Design review of a minibinder against a high-potential iron-sulfur protein

The site on this gammaproteobacterial high-potential iron-sulfur protein posed a problem of mixed chemistry: nonpolar side chains spread over loops and helices, with arginines and lysines among them. A binder had to cover the greasy surface without leaving charged groups buried and unpaired. The structures and binding effects described here came from computation, not measurement.

Target sequence: MSNLDRRTFFKISAGTVIGITAGGVSLSALAAEKLKLDDPLAAAMRYTHKSEVEGQICGNCNLIQGEDGQEWRPCAIFPGKLVANEGWCAAWVKKIAA

Starting binder, 82 residues: SLEKEKALKELRDYLADLKKAKAKTKKEMIKVVKKAAKNADSMSPSGLKELEATIKGYVDDLNDLNDEQEEVQDEIAAIEAQ

Predicted structure:
Amino acid sequence: MSNLDRRTFFKISAGTVIGITAGGVSLSALAAEKLKLDDPLAAAMRYTHKSEVEGQICGNCNLIQGEDGQEWRPCAIFPGKLVANEGWCAAWVKKIAA
Amino acid sequence: SLEKEKALKELRDYLADLKKAKAKTKKEMIKVVKKAAKNADSMSPSGLKELEATIKGYVDDLNDLNDEQEEVQDEIAAIEAQ
């Protein structure tokens, strides 16, 4: 149990230099990392940073999260990762207003 | 007219059903992908291919539901313009 907690601590503190100071531990959001093309899930979904499919980008996909206009945004099927707004993957689904 | 309002109600109820089906299908797809992400390092090439096929099935279903929703919304708009 404490071994896993210590490893988690190191992963968090590698994201910030001050995140493990004696005065308190900031668990504030670590920046999600950009999705890499060699990520096994990304490869399986044929993810790319620049869409070659006309009219289909992550930015207009039903699964996109975060604010419009951001170059890198969270995606519901790549937890903890950011996808390129101009990217694409095989799970692309058209966003339709409610 | 009562005839117009009855048609609109039926289409709007159907539209609500389509939206529920989309939400359920999307949630199921996300659940499958999140489970696969936990096991991605240990998946064989054939397992990753099966995952892609499974996700494509959900995507096809969502695209079909999207197409039907657009058709229903167009029908509603046409009736409202009468």

In the starting model, the binder's first helix lay against target Leu41, Leu63, Ala76, Ile77 and Pro79. Its second helix ran past target Ala44, Met45, Ala91, Val93 and Ile96, forming salt bridges with Arg46 and Lys94. Each trial edited the best binder so far, called the parent, and was compared with it.

Trial 1. Changing isoleucine 30 to phenylalanine gave a worse predicted binder than the parent. In the first helix, Ile30 had rested on target Ala76, whereas the variant could not be placed reliably on the target. A rigid aromatic ring may have been too bulky for that spot.

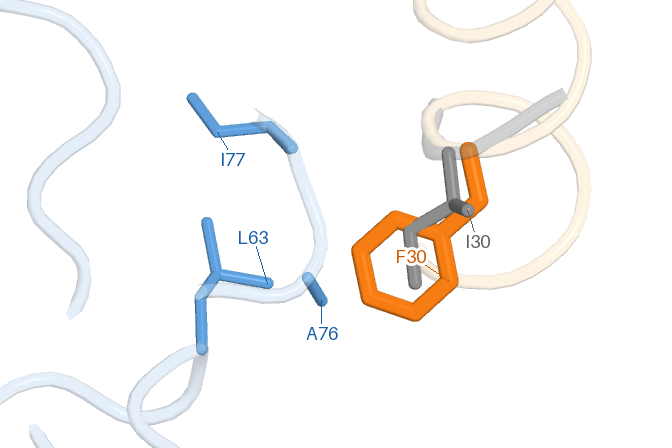
Isoleucine 30 to phenylalanine, overlaid on the parent's pose near target Leu63, Ala76 and Ile77, with the old side chain gray, the new one orange and target residues blue. Throughout, dashed lines are the polar contacts of just the one model drawn; only those that persist from model to model count as bonds in the text.

Trial 2. Applied to this binder, glutamate 52 to lysine was predicted to be detrimental. Glu52, in the second helix, had formed a salt bridge with target Arg46. No dependable pose emerged with lysine, plausibly because it brought a positive charge up to the arginine.

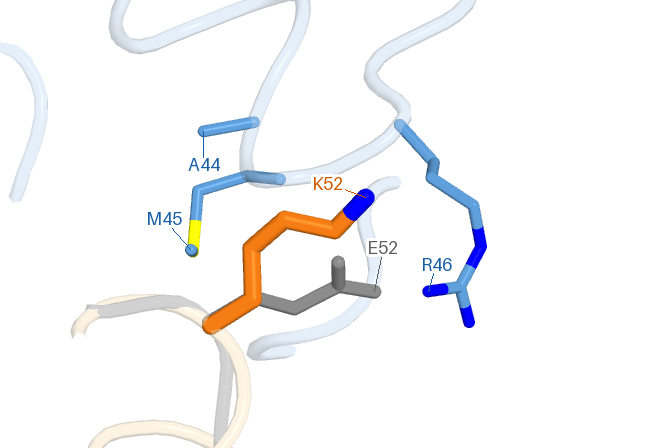
Glutamate 52 to lysine, overlaid on the parent's pose beside target Ala44, Met45 and Arg46.

Trial 3. With alanine 40 to valine, the binder was expected to bind about as before. Either side chain at this loop position lay against target Pro40, so the extra methyl groups apparently added little. Binder Lys24 gained a hydrogen bond to target Thr16, but the edit was not kept.

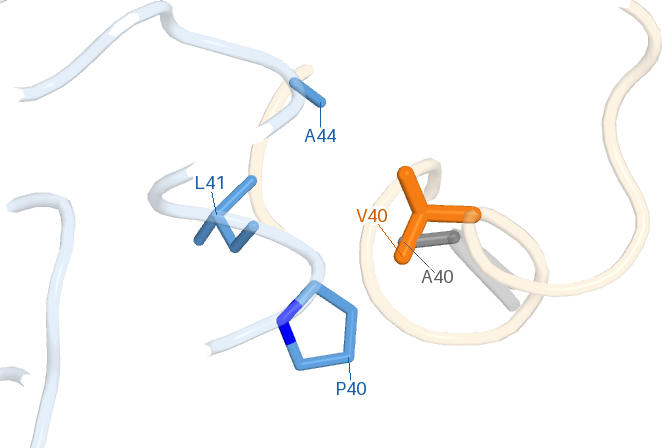
Alanine 40 to valine near target Pro40, Leu41 and Ala44, with the parent overlaid on the new pose.

Trial 4. Isoleucine 55 to proline and valine 59 to tyrosine were examined together, and predicted binding was diminished. Along the second helix, Ile55 had covered target Met45 and Ala91, and Val59 had covered Ala91 and Val93. The variant's placement was uncertain. Proline could have disrupted the helix, or tyrosine could have crowded the interface.

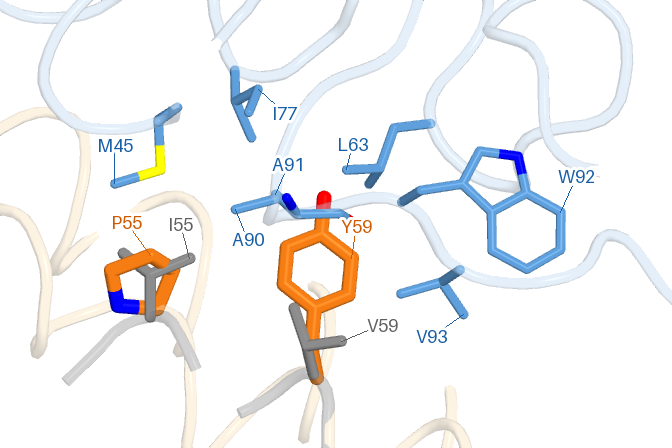
Isoleucine 55 to proline and valine 59 to tyrosine, overlaid on the parent's pose near target Met45, Ala91 and Val93.

Trial 5. The variant carrying alanine 37 to leucine and glutamate 52 to glutamine had a looser modelled grip. Ala37, in the first helix, had only grazed target Leu41, and Glu52 had paired with target Arg46. With no trustworthy pose, added bulk and lost charge both remained possible causes.

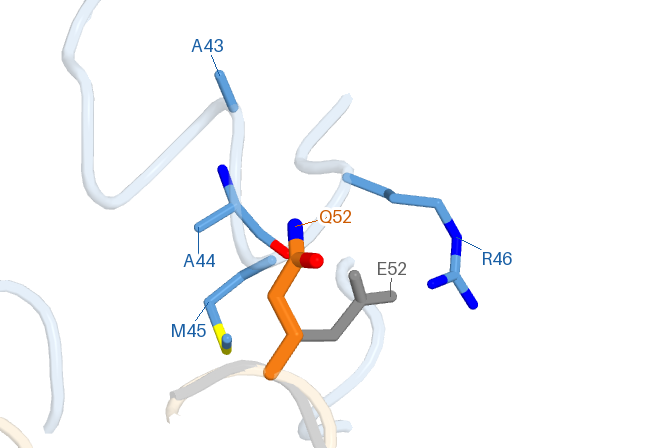
Glutamate 52 to glutamine, overlaid on the parent's pose near target Ala44, Met45 and Arg46.

Trial 6. Against the parent, glutamate 52 to alanine with glutamate 70 to glycine came out worse in prediction. The glutamates had formed salt bridges with target Arg46 and Lys94 respectively, and Glu70 had also leaned on target Ile96. The variant found no convincing pose. Lost charge pairing may have mattered, as may glycine's tendency to loosen a helix.

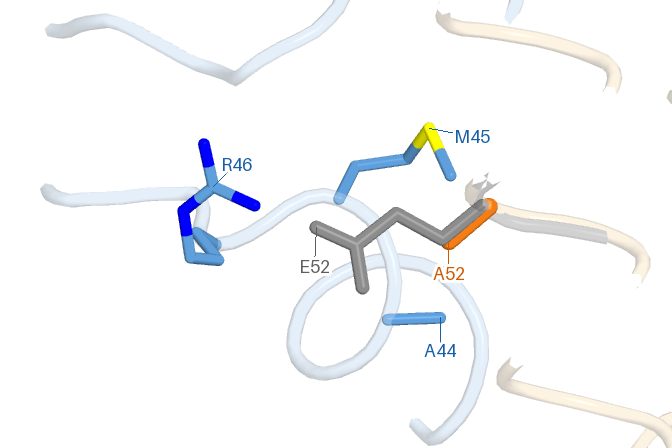
Glutamate 52 to alanine, overlaid on the parent's pose beside target Ala44, Met45 and Arg46.

Trial 7. Asparagine 63 to histidine was predicted to benefit binding. From the second helix, Asn63 had only brushed target Val93 and Lys94. Histidine lay against target Trp92 and Val93 and hydrogen-bonded to the Trp92 backbone. Its ring, both flat and polar, seemed to suit a loop offering nonpolar surface beside exposed backbone. This variant became the parent.

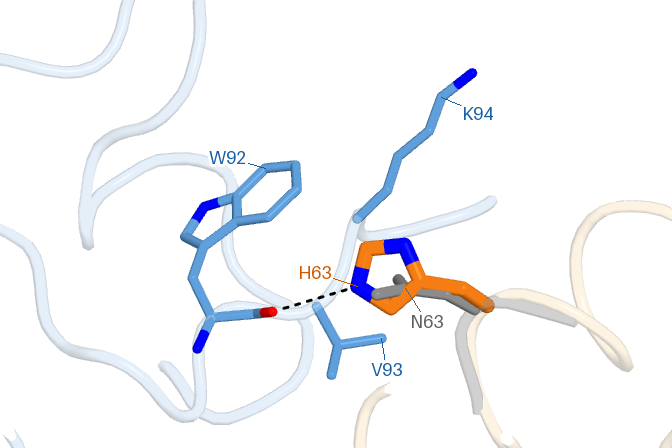
Asparagine 63 to histidine beside target Trp92, Val93 and Lys94.

Trial 8. With glutamate 52 to tryptophan and lysine 56 to methionine, the binder was expected to bind more avidly. Trp52 gave up the salt bridge and spread across target Ala44, Met45, Arg46 and Ala90. One helical turn along, Met56 reached target Ala90, where Lys56 had made no lasting contact. Greater nonpolar coverage may have helped, though this trial could not divide the credit. Both edits were carried forward.

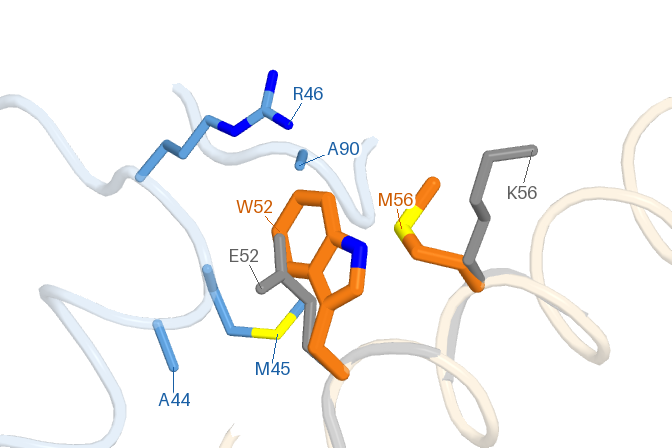
Glutamate 52 to tryptophan and lysine 56 to methionine near target Ala44, Met45, Arg46 and Ala90, with the parent overlaid on the new pose.

Trial 9. Lysine 34 to serine and leucine 62 to lysine were examined next, and predicted binding fell sharply. Lys34, in the first helix, had lightly touched target Pro79, while Leu62, in the second, had sat against target Val93. The variant had no reliable pose. Putting a charge against valine was a plausible cause, but the serine could not be excluded.

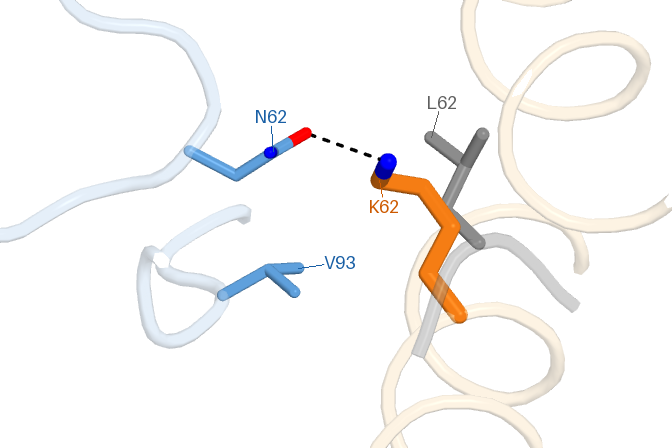
Leucine 62 to lysine near target Asn62 and Val93.

Trial 10. The leucine 62 to isoleucine variant had a far looser computed grip. Leu62 had met target Val93, yet its isomer left the binder without a settled pose. Nonpolar character alone thus appeared insufficient here. Isoleucine branches closer to the backbone, which may have spoiled the fit or strained the helix.

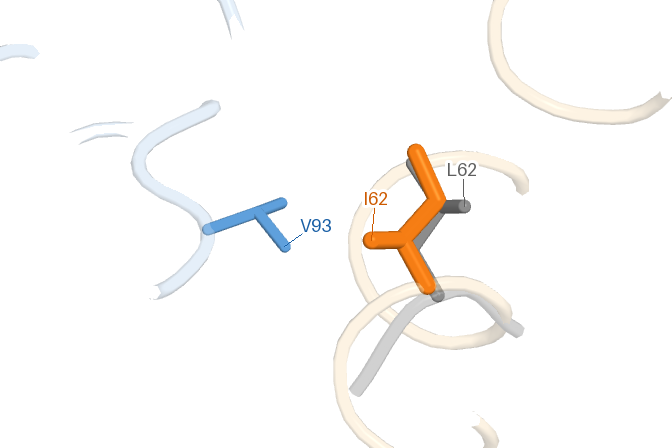
Leucine 62 to isoleucine, overlaid on the parent's pose beside target Val93.

Trial 11. Leucine 51 to isoleucine with isoleucine 55 to leucine was far better than the parent in prediction. The direct contacts of these second-helix positions explained little: residue 51 still skimmed target Leu41, and residue 55 still lay on target Met45. Elsewhere, binder Met29, Val33 and Leu48 gained contact with target Ile77, Leu41 and Pro40 respectively, while binder Ala37 left target Pro79. The altered branching may have reseated the helices. Both edits were kept.

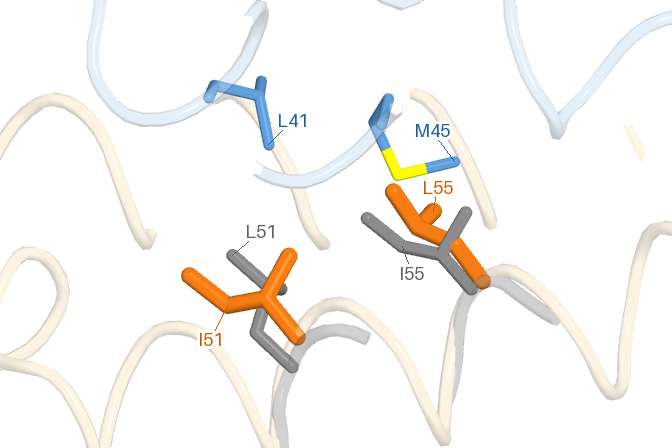
Leucine 51 to isoleucine and isoleucine 55 to leucine near target Leu41 and Met45, with the parent overlaid on the new pose.

Trial 12. Valine 72 to tyrosine was predicted to harm binding. Late in the second helix, Val72 had just reached target Arg7, and tyrosine made no persistent contact. Binder Tyr14 also lost its hold on target Arg7, Phe10 and Lys11, suggesting that the larger ring indirectly disturbed packing against that target helix.

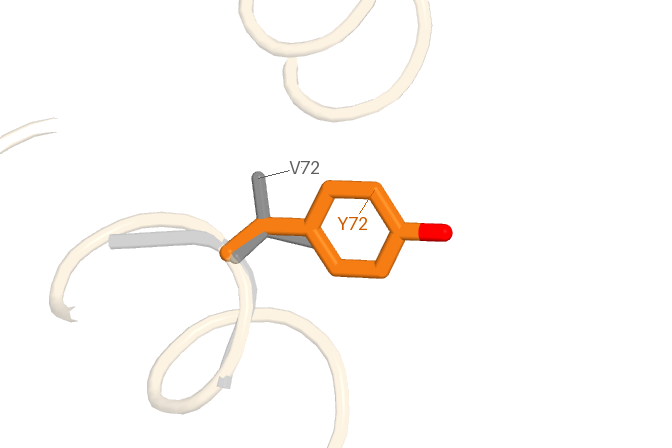
Valine 72 to tyrosine, with the parent overlaid on the new pose and no target residue near enough to draw.

Trial 13. With lysine 26 to glycine and valine 33 to glutamate, the binder was expected to bind much less avidly. In the first helix, Lys26 had lain along target Asn62 and Leu63 and hydrogen-bonded to the Asn62 backbone. Val33 had nestled among target Leu41, Ile77 and Pro79. No credible pose remained. Either stripping away the lysine side chain or forcing a carboxylate into that greasy patch could have been responsible.

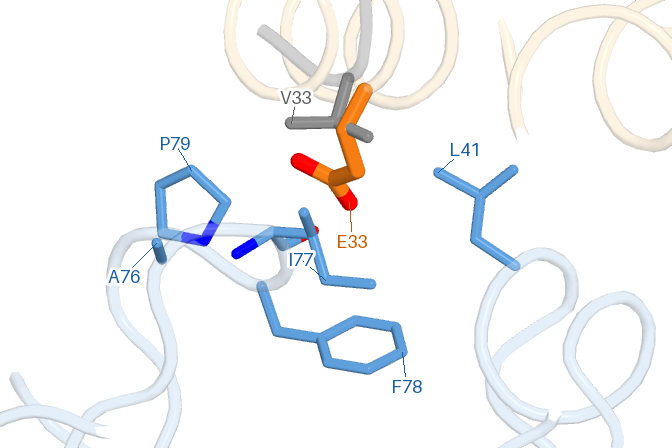
Valine 33 to glutamate near target Leu41, Ile77 and Pro79.

Trial 14. Isoleucine 30 to leucine was examined with glutamate 70 to glutamine, and modelled binding was greatly diminished. Ile30 had contacted target Ala76, and Glu70 had engaged target Lys94 and Ile96. The variant could not be positioned with confidence. Although both edits looked conservative, one changed shape and the other removed a charge, and their effects were not separated.

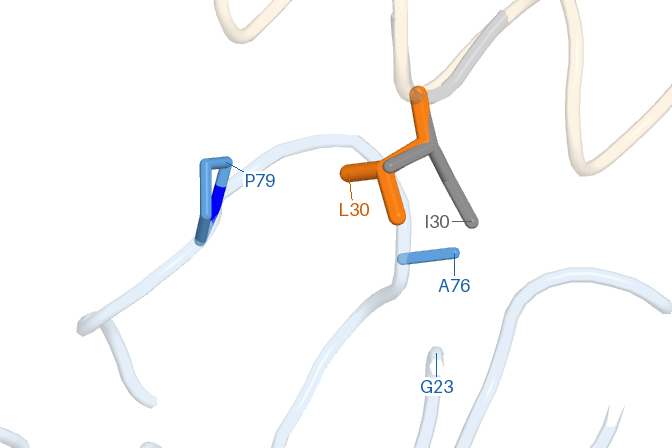
Isoleucine 30 to leucine, overlaid on the parent's pose near target Ala76 and Pro79.

Trial 15. The tryptophan 52 to glutamate variant had a tighter predicted grip. Trp52 had covered target Ala44, Met45, Arg46 and Ala90. The restored glutamate lay only on Met45, without its earlier salt bridge, and binder Asp64 lost contact with target Phe10. These contacts did not explain the gain, which hinted that Met56 had been the useful part of trial 8. This variant became the parent.

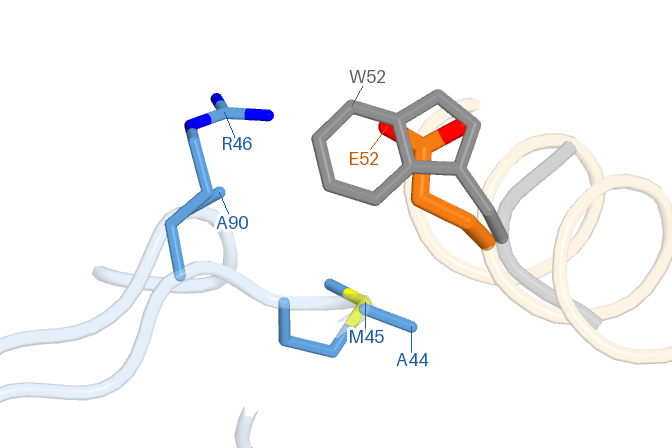
Tryptophan 52 to glutamate beside target Ala44, Met45, Arg46 and Ala90.

Trial 16. Relative to the parent, leucine 48 to alanine with glutamate 70 to tryptophan was computed to be worse. In the second helix, Leu48 had covered target Pro40 and Ala44, which alanine scarcely reached. Trp70 kept the contact with target Ile96 but lost the salt bridge to Lys94. Binder Glu52 picked up target Ala44, while binder Lys34 and Val59 left target Pro79 and Val93. Thinner packing and lost charge pairing may both have contributed.

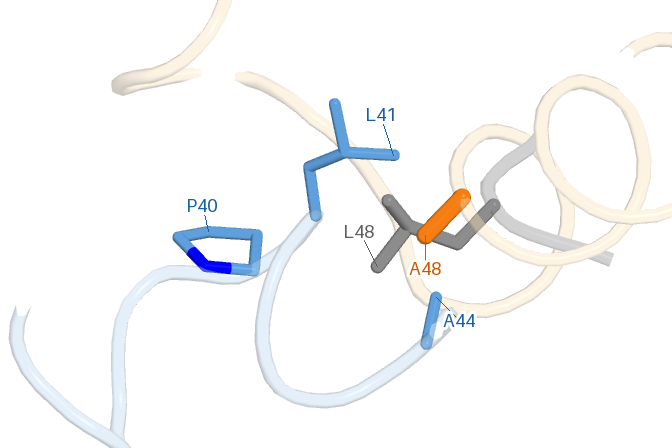
Leucine 48 to alanine near target Pro40, Leu41 and Ala44.

Trial 17. Lysine 22 to arginine together with glutamate 71 to lysine was predicted to be detrimental. In the first helix, residue 22 remained in marginal contact with target Asn62 and Ile96. In the second, Glu71 had formed a salt bridge with target Arg6, whereas Lys71 found no stable partner. The charge reversal was the likelier cause, though it was not tested alone.

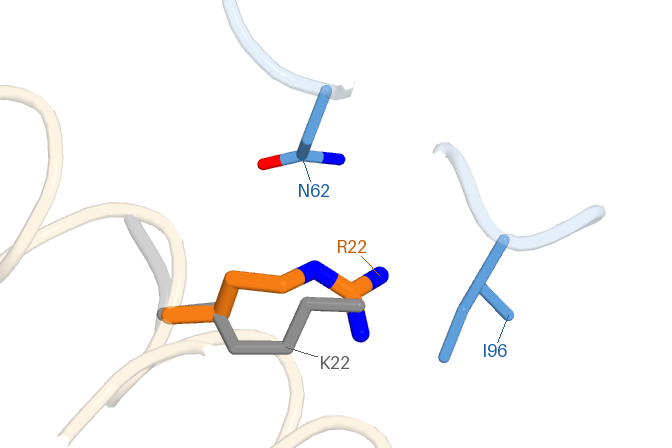
Lysine 22 to arginine near target Asn62 and Ile96, with the parent overlaid on the new pose.

Trial 18. With lysine 22 to isoleucine and leucine 48 to glutamate, the binder was expected to bind far less avidly. Residue 22 went from brushing target Asn62 and Ile96 to brushing Asn62 alone. Glu48 abandoned target Pro40 and Ala44, probably because they offered its charge no partner. Binder Glu52 and Met56 gained target Ala44 and Met45, but binder Lys34 and Leu55 lost target Pro79 and Met45. Position 48 was the stronger suspect, without being isolated.

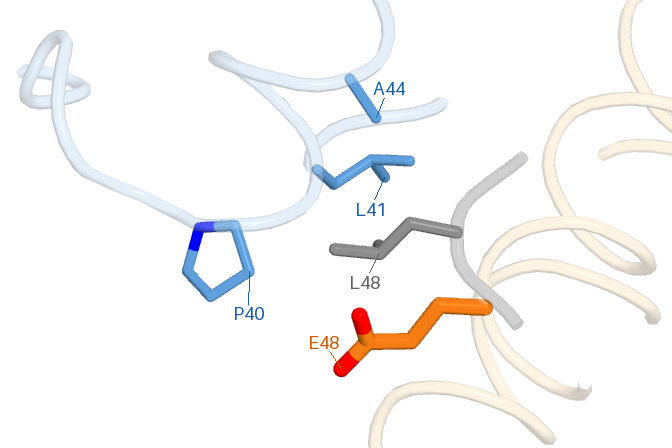
Leucine 48 to glutamate near target Pro40, Leu41 and Ala44.

Trial 19. Aspartate 17 to isoleucine and asparagine 66 to valine left predicted binding essentially unaffected. In the first helix, Asp17 had rested on target Ala14, while Ile17 only grazed Lys11 and Ala14. In the second, Val66 kept target Ile96 and traded a hydrogen bond to the Lys94 backbone for packing on that residue. Binder His63 gained contact with target Trp92 as binder Val59 lost target Val93. Gains and losses may have cancelled, and the parent was retained.

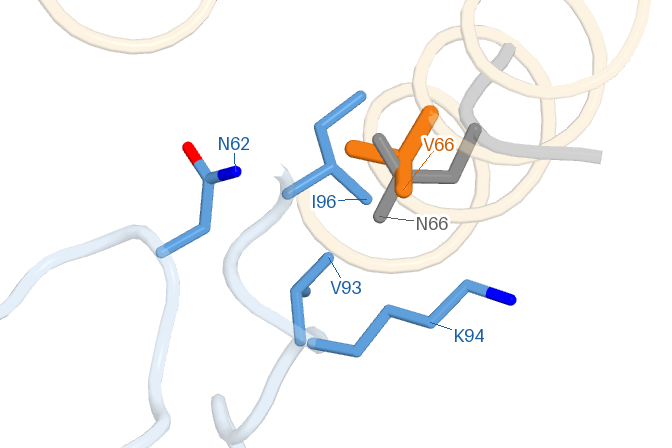
Asparagine 66 to valine near target Asn62, Val93, Lys94 and Ile96.

The best design overall came from trial 15. It had a confidently modelled interface and was predicted to bind far better than the start. It carried leucine 51 to isoleucine, isoleucine 55 to leucine, lysine 56 to methionine and asparagine 63 to histidine, with position 52 back at glutamate.

Final sequence: SLEKEKALKELRDYLADLKKAKAKTKKEMIKVVKKAAKNADSMSPSGLKEIEATLMGYVDDLHDLNDEQEEVQDEIAAIEAQ

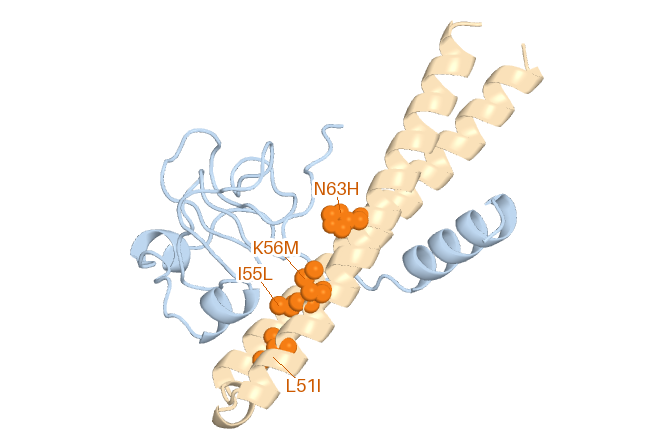
The final complex, with the target pale blue, the binder pale orange and side chains that differ from the start shown as orange spheres.

The predictions favored a binder with closely fitted aliphatic side chains across this target's nonpolar surface. On the first helix, Met29, Ile30 and Val33 covered target Leu41, Leu63, Ala76, Ile77 and Pro79. On the second, Leu48 met target Pro40 and Ala44, Leu55 met Met45, Met56 met Ala90, and Val59 and Leu62 met Val93. Shape mattered, with leucine preferred at 62 and the Ile51 and Leu55 pair preferred to its reverse. Histidine was favored at 63, beside target Trp92 and Val93.

Around that core, the best model had binder Tyr14 against target Arg7, Phe10 and Lys11, and binder Lys26 and Asn66 hydrogen-bonded to the target backbone. Acidic residues faced the target's positive charges: Glu68, Glu71 and Glu75 at Arg6 and Arg7, and Glu70 at Lys94. Glutamate was also preferred at 52, even without a salt bridge.

The predictions disfavored aromatic rings at 30 and 72, isoleucine at 62 and lysine at 52. On the weaker evidence of paired edits, they also argued against charges at 33, 48 or 62, proline or glycine within the helices, and giving up the glutamates at 70 and 71.